Designing a minibinder against a Dyella response regulator

The target was a response regulator transcription factor from Dyella, possibly a single domain of it.

Target sequence: MRGHRHLAGYVSTPPIRVAVLEDDDALREEILLPALSDYGFSTQGAASAADLYRHMLSQQFDMVVLDIGLPDEDGLTVARHLRTMSDIGIVMLTGSTDRQHQIQALHSGADGYLIKPIDLDVLAAALHSLARRMAPFPQGMVADQAPTPRWRLEADGWRLVSPRGKIVALTAIEQCVLTTLTSASDEPVSRESLIQALNHNRYDSDPHSLEMIIHRLRRKVHTQTKEMLPLLTVRNKGYMLPGDAWHKPTMAVG

Starting binder, 94 residues: NRLVDVLYFLSDLLRQIRDRLERAARRGIRDFRKYDRTERNVYDAIDDGIEIADRLADEGRISRREYRELRRLADEVRDLAEEVFDLKDELERQ

In silico complex, binder last:
């Protein structure tokens, strides 16, 4: 339903332009491009990094989906090139057992990653979520529509909004941590559970790395909003988001 | 400048391929057919870049000096591509 109705009725805005760098011709042409087109993206396939660069000479892209495991090219190098030269959104596809590449992808500046085998609904949702996070800040909209005293997550956890309406864009690791904590609402989440959530998303973290992630997140939020992120360390229990400081997710109303 | 950026990316890609060819050859590998698609795509990208530079110059959108600099860079990338893929062919013959 989602793909057919969206494709059939979509005429209101230009589609998001997505390049797909994948060397497997069947996966690219028969699975990825058609599925993303059904979800409303304008798509362009590329079989190699050089082919992608050639298309970039004459076309503009909003996002790139790229495979880390290209047989003759380093997908991390492609991501680094794209990041140094543009604001293009970068979603990486990675093998389920290559933890070092997952860590490198996060440090390369990629905006997200997905572990193969690929769930196409999840890929489309990730691309739509990234597009919303990349949209310009609608100044009048935030001031008019969000007079709330509490913190909230928007764009499927990719944007953090402070009580004063300040917006912080989150990295993949930060999104994973905050969405896990908001799911537990008013209850501590153990360090082990947070590490398991990070590992499930193919980021291998020890307890020391989690503490650095939390520290950096608190500092980033304070620097960008001048407000204190209400993320509590609960001795011997882990971390918690106090419910009185955080907006509960809004349920869709028909 | 997007054309300059692409030519730089191609140059970096080519240097990495050269390093991989040399390492693989030291390990006795002589089948480099996995680079055949990349080879075609590199030359296509260079040709497209030259065509864009020619068009910009014909339209007066870049100066004669800028055009010469773009063509020099494109020619350098082409020379590097020829070096790298000639090395590939040589290694396959060993």
């Amino acid at each position: 339903m989602r793909g057919h109705r969206h494709l059939a009725g979509y005429v209101s805005t230009p589609p998001i332009r997505v390049a797909v760098l994948e060397d497997d011709d069947a996966l690219r042409e028969e699975i990825l491009l058609p599925a993303l087109s059904d979800y409303g993206f304008s798509t362009q396939g590329a079989a190699s990094a050089a082919d992608l660069y050639r298309h970039m000479l004459s076309q503009q892209f909003d996002m790139v989906v790229l495979d880390i495991g290209l047989p003759d090219e380093d997908g991390l190098t492609v991501a680094r090139h794209l990041r140094t030269m543009s604001d293009i959104g970068i979603v990486m596809l990675t093998g389920s057992t290559d933890r070092q590449h997952q860590i490198q992808a996060l440090h390369s500046g990629a905006d997200g990653y997905l572990i193969k085998p690929i769930d196409l609904d999840v890929l489309a949702a990730a691309l739509h979520s990234l597009a919303r996070r990349m949209a310009p800040f609608p100044q009048g909209m935030v001031a008019d529509q969000a007079p709330t005293p509490r913190w909230r997550l928007e764009a499927d956890g990719w944007r953090l909004v402070s009580p004063r309406g300040k917006i912080v864009a989150l990295t993949a690791i930060e999104q994973c941590v905050l969405t896990t904590l908001t799911s537990a609402s008013d209850e501590p989440v153990s360090r082990e559970s947070l590490i398991q959530a990070l590992n499930h998303n193919r980021y291998d973290s020890d307890p020391h790395s989690l503490e650095m992630i939390i520290h950096r997140l608190r500092r980033k939020v304070h620097t960008q909003t001048k407000e204190m992120l209400p993320l509590l360390t609960v001795r011997n229990k882990g971390y918690m988001l106090p419910g009185d400081a955080w907006h509960k997710p809004t349920m869709a109303v028909g | 400048n997007r054309l300059v950026d692409v030519l730089y990316f191609l140059s970096d890609l080519l240097r990495q391929i050269r390093d991989r060819l040399e390492r693989a050859a030291r390990r006795g590998i002589r089948d480099f057919r996995k680079y055949d698609r990349t080879e075609r795509n590199v030359y296509d990208a260079i040709d497209d870049g030259i065509e864009i530079a020619d068009r910009l110059a014909d339209e007066g959108r870049i100066s004669r000096r800028e055009y010469r600099e773009l063509r020099r860079l494109a020619d350098e990338v082409r020379d590097l591509a020829e070096e790298v893929f000639d090395l590939k062919d040589e290694l396959e013959r060993q």

All structures and effects on binding described here came from computational prediction, not from measurement.

The first candidate carried D44N, which, per the model, probably left recognition of the target intact. D44, on the binder's second helix, only grazed target R54, and the asparagine did the same. The negative charge apparently contributed little there, and the starting binder remained the working design.

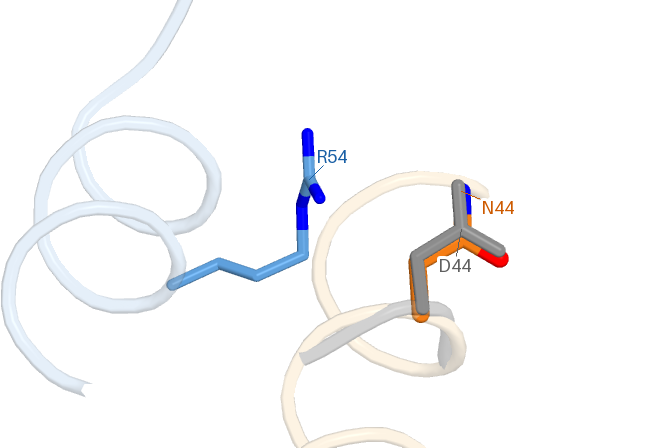
D44N beside target R54, with the old side chain in gray, the new one in orange and the target in blue. Throughout, dashed lines are the polar contacts of just the one model drawn; the text goes by what most predictions agree on, which may be fewer bonds.

Candidate R20N+T38S was predicted to enhance affinity and became the working design. On the first helix, R20 had hydrogen-bonded to the backbone of target D72 and rested against E73, whereas N20 made no lasting contact. On the second helix, S38 kept the threonine's hydrogen bond to D72 and also packed against that residue. The pose shifted, bringing binder L13 against target A50, D72 and E73. Smaller side chains may have let the helices settle closer to this loop, though the two changes were not tested singly.

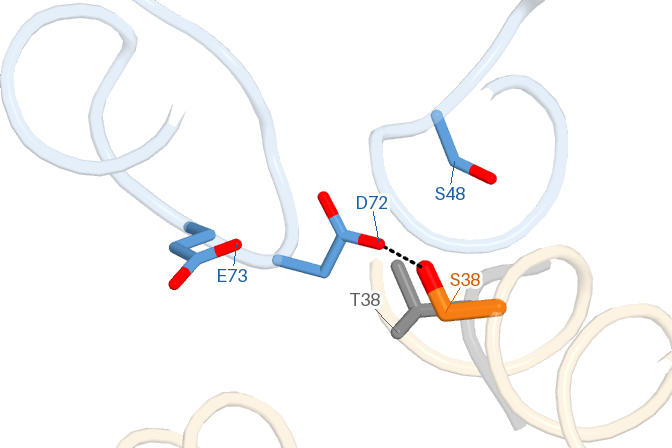
T38S with target S48, D72 and E73.

The binder with L13K was a far weaker predicted hit than the working design and was dropped. The first-helix leucine had lain against target A50, D72 and E73. Lysine kept the A50 contact and formed salt bridges with both acids, while binder S38 lost its packing on D72 and binder D44 its contact with target R54. Despite the attractive charge pairing, a long, charged side chain may have been costly to fit and strip of water in this space.

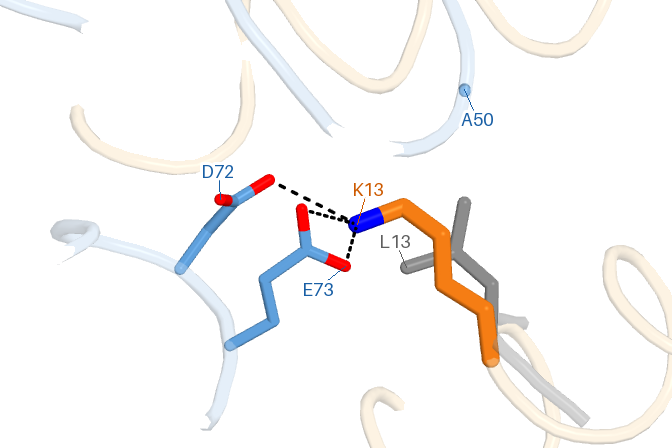
L13K with target A50, D72 and E73.

With R2W, predicted binding went down, and the change was not kept. Near the start of the first helix, R2 had hydrogen-bonded to the backbone of target M56 and packed against L57. Tryptophan only leaned on M56. Its rigid ring may have followed this surface less well than a flexible chain.

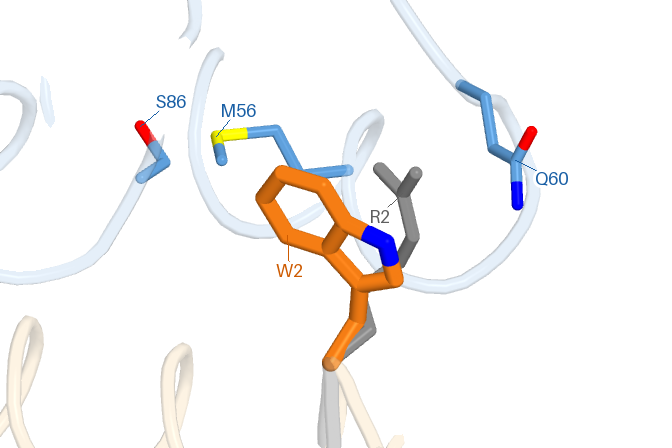
R2W with target M56, Q60 and S86, the old binder overlaid on the new pose.

Once R2F+L3W was introduced, the modelled binder became much weaker, so the working design stood. F2 gave up the backbone hydrogen bond but touched target M56, L57 and M85, and W3 packed against L57, which L3 had only brushed. Meanwhile, binder V6 lost contact with target Y53. Two aromatic rings at the helix tip may have disturbed the packing one turn along.

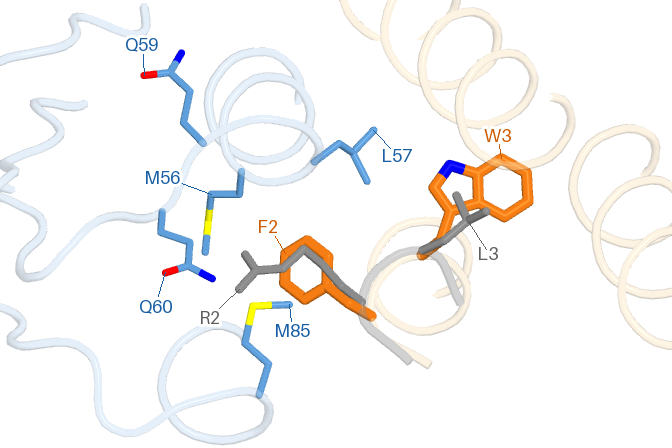
R2F+L3W with target M56, L57, Q59, Q60 and M85.

The effect of D5N+F9Y on computed target engagement was a large reduction, and the pair was discarded. On the first helix, N5 sat more firmly against target M85 than D5 had. Y9 retained the phenylalanine's contacts with target Y53, H81 and M85 and added L82. Contacts alone did not explain the loss. Pushing a hydroxyl into a largely nonpolar pocket was one possible cause, but D5N could also have contributed.

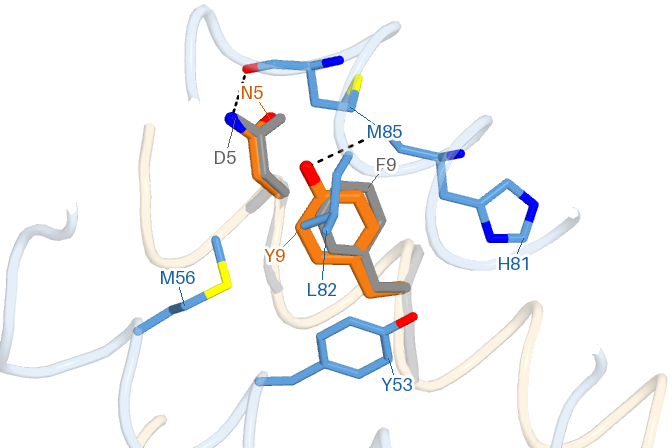
D5N+F9Y with target Y53, M56, H81, L82 and M85, the old binder overlaid on the new pose.

Per the model, N41D probably enhanced recognition of the target, and it joined R20N+T38S in the working design. Like the asparagine, this second-helix aspartate hydrogen-bonded to target S48 and packed against A50 and D51. It also placed a negative charge near D51, and binder D44 lost its packing on target R54, so the gain was not evident from the contacts. A carboxylate might accept a stronger hydrogen bond from the serine.

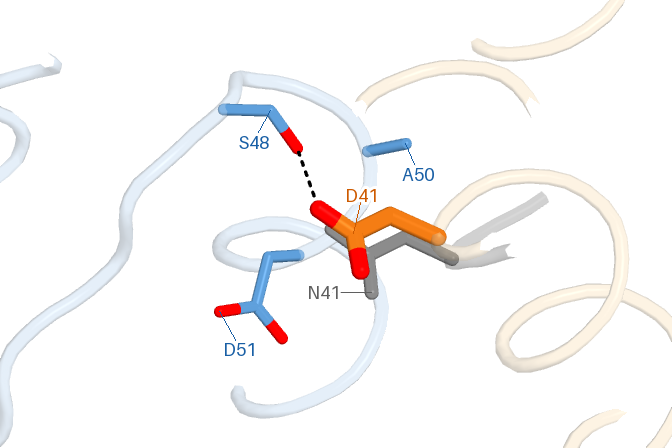
N41D with target S48, A50 and D51.

Candidate A45N+G49A was predicted to lower affinity and was set aside. Binder A45, on the second helix, had packed against target R54. Asparagine kept that contact and added a hydrogen bond to the backbone of target A50, while binder position 49 only skimmed target L57 as either glycine or alanine. Both changes added bulk to the helix face, which may have cost more than the new bond returned.

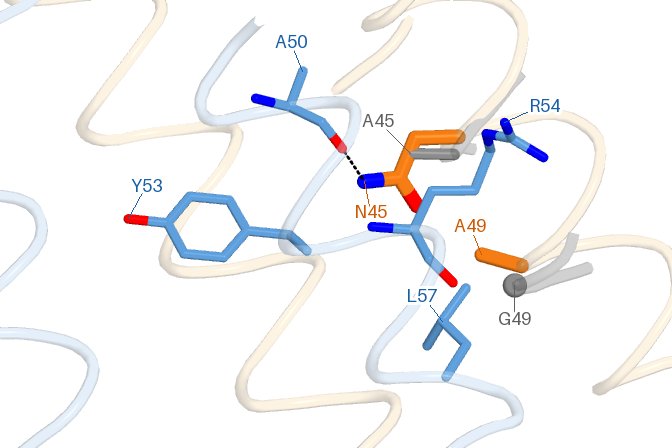
A45N+G49A with target A50, Y53, R54 and L57.

The binder with F9R+R37K came out a much weaker predicted hit and was not carried forward. R9 still touched target Y53 and M85 but lost H81, and binder D12 lost its hydrogen bond to that histidine too. On the second helix, R37 had formed a salt bridge with target D25, hydrogen-bonded to the backbone of D23 and packed against A47, despite the like charge of nearby R28. Lysine, lacking arginine's broad hydrogen-bonding head, kept only a faint touch on A47. Two sites were disrupted together, so the loss could not be assigned to either.

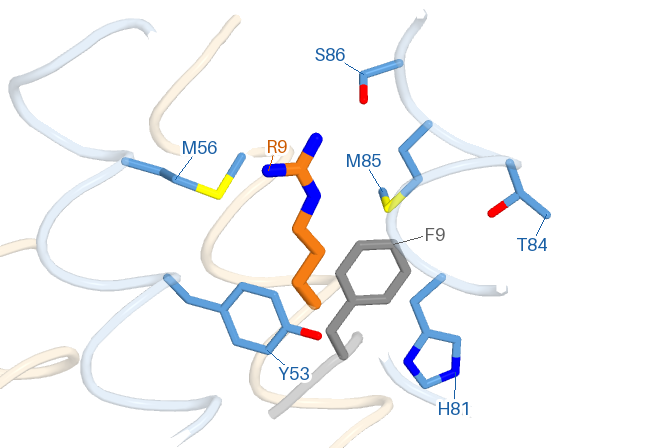
F9R with target Y53, M56, H81, T84, M85 and S86.

With D44W, predicted binding stayed about level, and the working design kept its aspartate. Tryptophan packed against target R54, which D44 had hardly reached. Aromatic rings often pair well with arginine, but this contact brought no clear benefit. Together with D44N, the result suggested a permissive position at the rim of the interface.

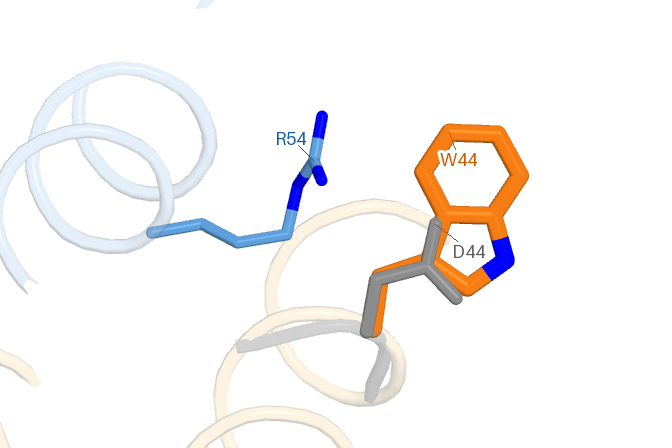
D44W beside target R54.

Once N20R+L91I was introduced, the modelled binder was neither clearly tighter nor weaker, and the pair was not adopted. Where N20 had made no stable contact, the restored arginine rested on target D74 instead of returning to D72 and E73. Position 91, on the binder's third helix, stayed clear of the target with either residue. This hinted that T38S had mattered more in the earlier gain, although the other differences prevented a clean comparison.

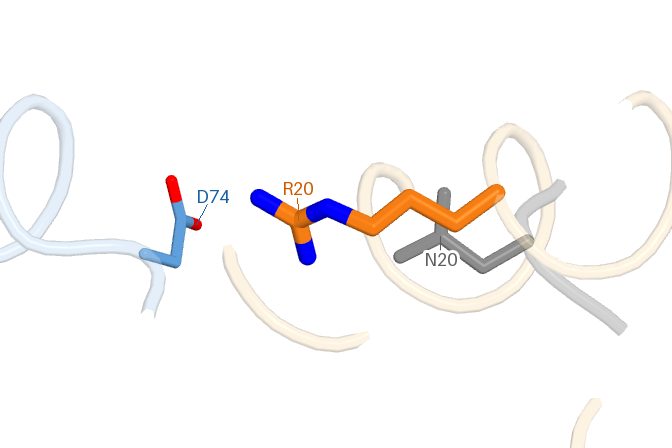
N20R beside target D74.

The computed effect of R2M on target engagement was negligible, and R2 was retained. In the working design, the arginine now packed against target M56, L57 and M85 and hydrogen-bonded to the M56 backbone. Methionine preserved all the packing without the bond. Set against the aromatic replacements, this suggested that a long, flexible chain mattered more here than charge or hydrogen bonding.

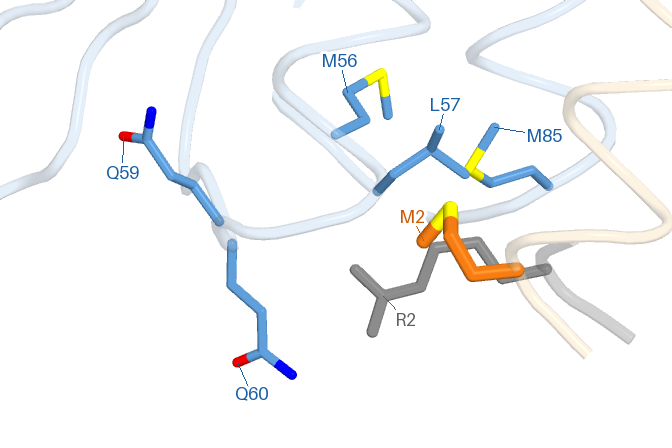
R2M with target M56, L57, Q59, Q60 and M85.

Per the model, L13N+I52V probably left recognition about as it was, so the working design did not change. Binder L13 had packed against target A50 and E73, while asparagine only just reached E73. On the second helix, valine loosened the contact that I52 had made with target L57. Neither contact appeared essential, and the trouble with L13K therefore more likely lay in lysine's length or charge than in losing leucine.

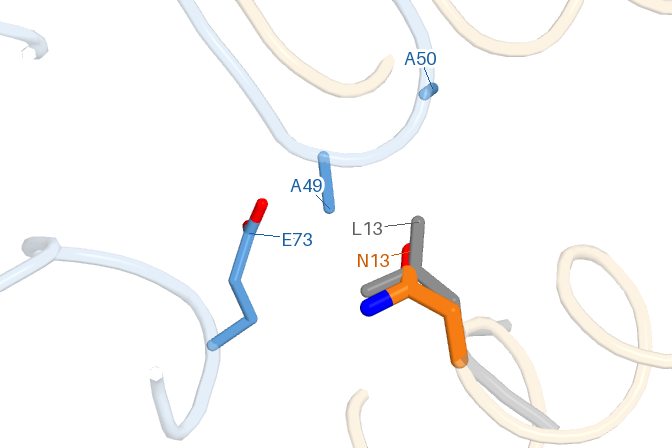
L13N with target A49, A50 and E73.

Candidate Y35V+V42M was predicted to preserve affinity and was not taken up. On the second helix, V35 still packed against target D72, and M42 against A50, as their predecessors had. Binder L13 gained a contact with target A49, while binder V6 lost its contact with Y53. Both changed positions seemed to allow some variation in size, at least in this combination.

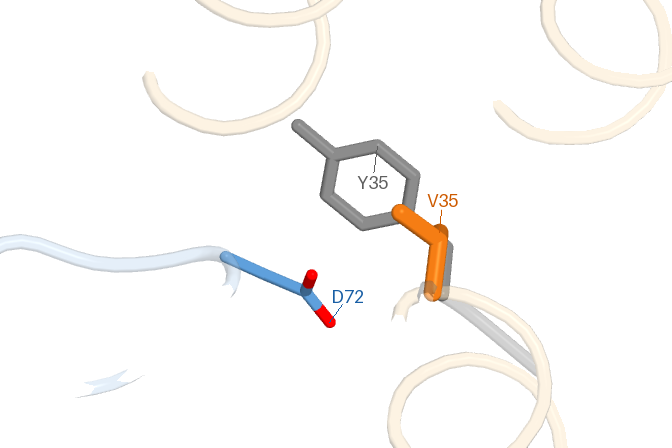
Y35V beside target D72.

The binder with L3V+V6L was a weaker predicted hit than the working design and was rejected. Position 3 made only glancing contact with target L57 before and after. L6 kept the valine's packing on target Y53 and L57 and extended to M85. The contacts offered no clear explanation. Leucine may have crowded the patch, or valine at position 3, a poorer helix former, may have loosened the helix end.

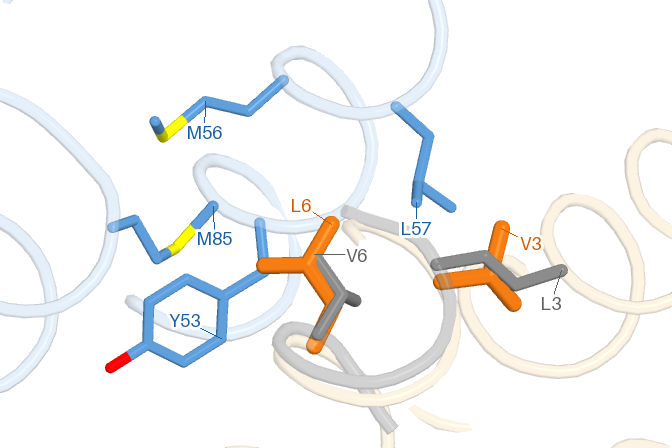
L3V+V6L with target Y53, M56, L57 and M85.

With V42P+D44A, predicted binding fell steeply, and the pair was abandoned. Binder V42 had packed against target A50 and D44 had grazed R54, but the candidate could not be placed reliably on the target, so no new contacts could be read. Proline was the likelier cause, since it breaks backbone hydrogen bonding within a helix and position 44 had tolerated other replacements.

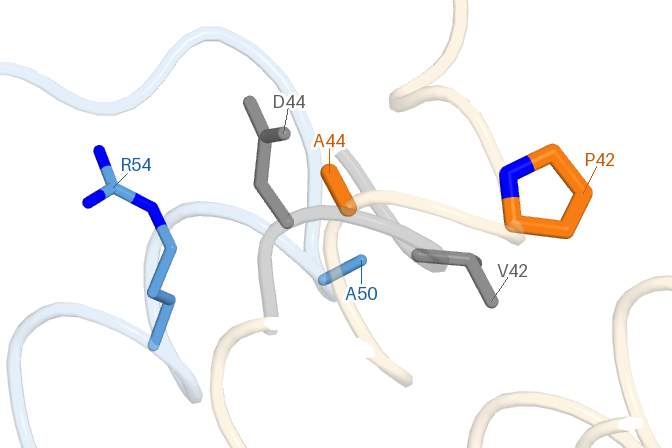
V42P+D44A with target A50 and R54, the candidate overlaid on the working design's pose.

The best design overall carried R20N+T38S+N41D. It was predicted to bind far better than the starting binder, with a confidently modelled interface.

Final sequence: NRLVDVLYFLSDLLRQIRDNLERAARRGIRDFRKYDRSERDVYDAIDDGIEIADRLADEGRISRREYRELRRLADEVRDLAEEVFDLKDELERQ

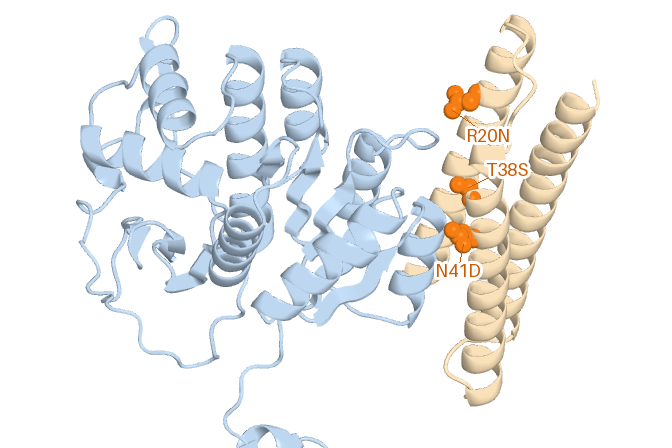
The final complex, with the target in pale blue, the binder in pale orange and the side chains that differ from the start as orange spheres.

Taken together, the predictions favored a binder presenting two intact helices to this target. On the first, F9 and V6 covered the target patch formed by Y53, L57, H81 and M85, supported by binder D5 against M85, D12 bonded to H81, and L10 and L13 against A50. Phenylalanine at 9 and valine at 6 were the best-supported choices, although their replacements were only tested alongside other changes. Position 2 suited a long, flexible side chain, arginine or methionine, along target M56, L57 and M85.

On the second helix, the predictions favored compact hydrogen-bonding residues, with serine at 38 for target D72 and aspartate at 41 for target S48. The favored design also kept R37 for target D23 and D25, small residues at 45 and 49, and binder D48, never varied, in a salt bridge with target R54. Binder positions 20, 35, 44 and 52 appeared more forgiving.

The predictions argued against lysine at 13, aromatic bulk at the tip of the first helix, polar replacements for F9 and proline within the second helix. Extra contacts, even salt bridges, repeatedly failed to improve predicted binding, and a comfortable fit appeared to matter more.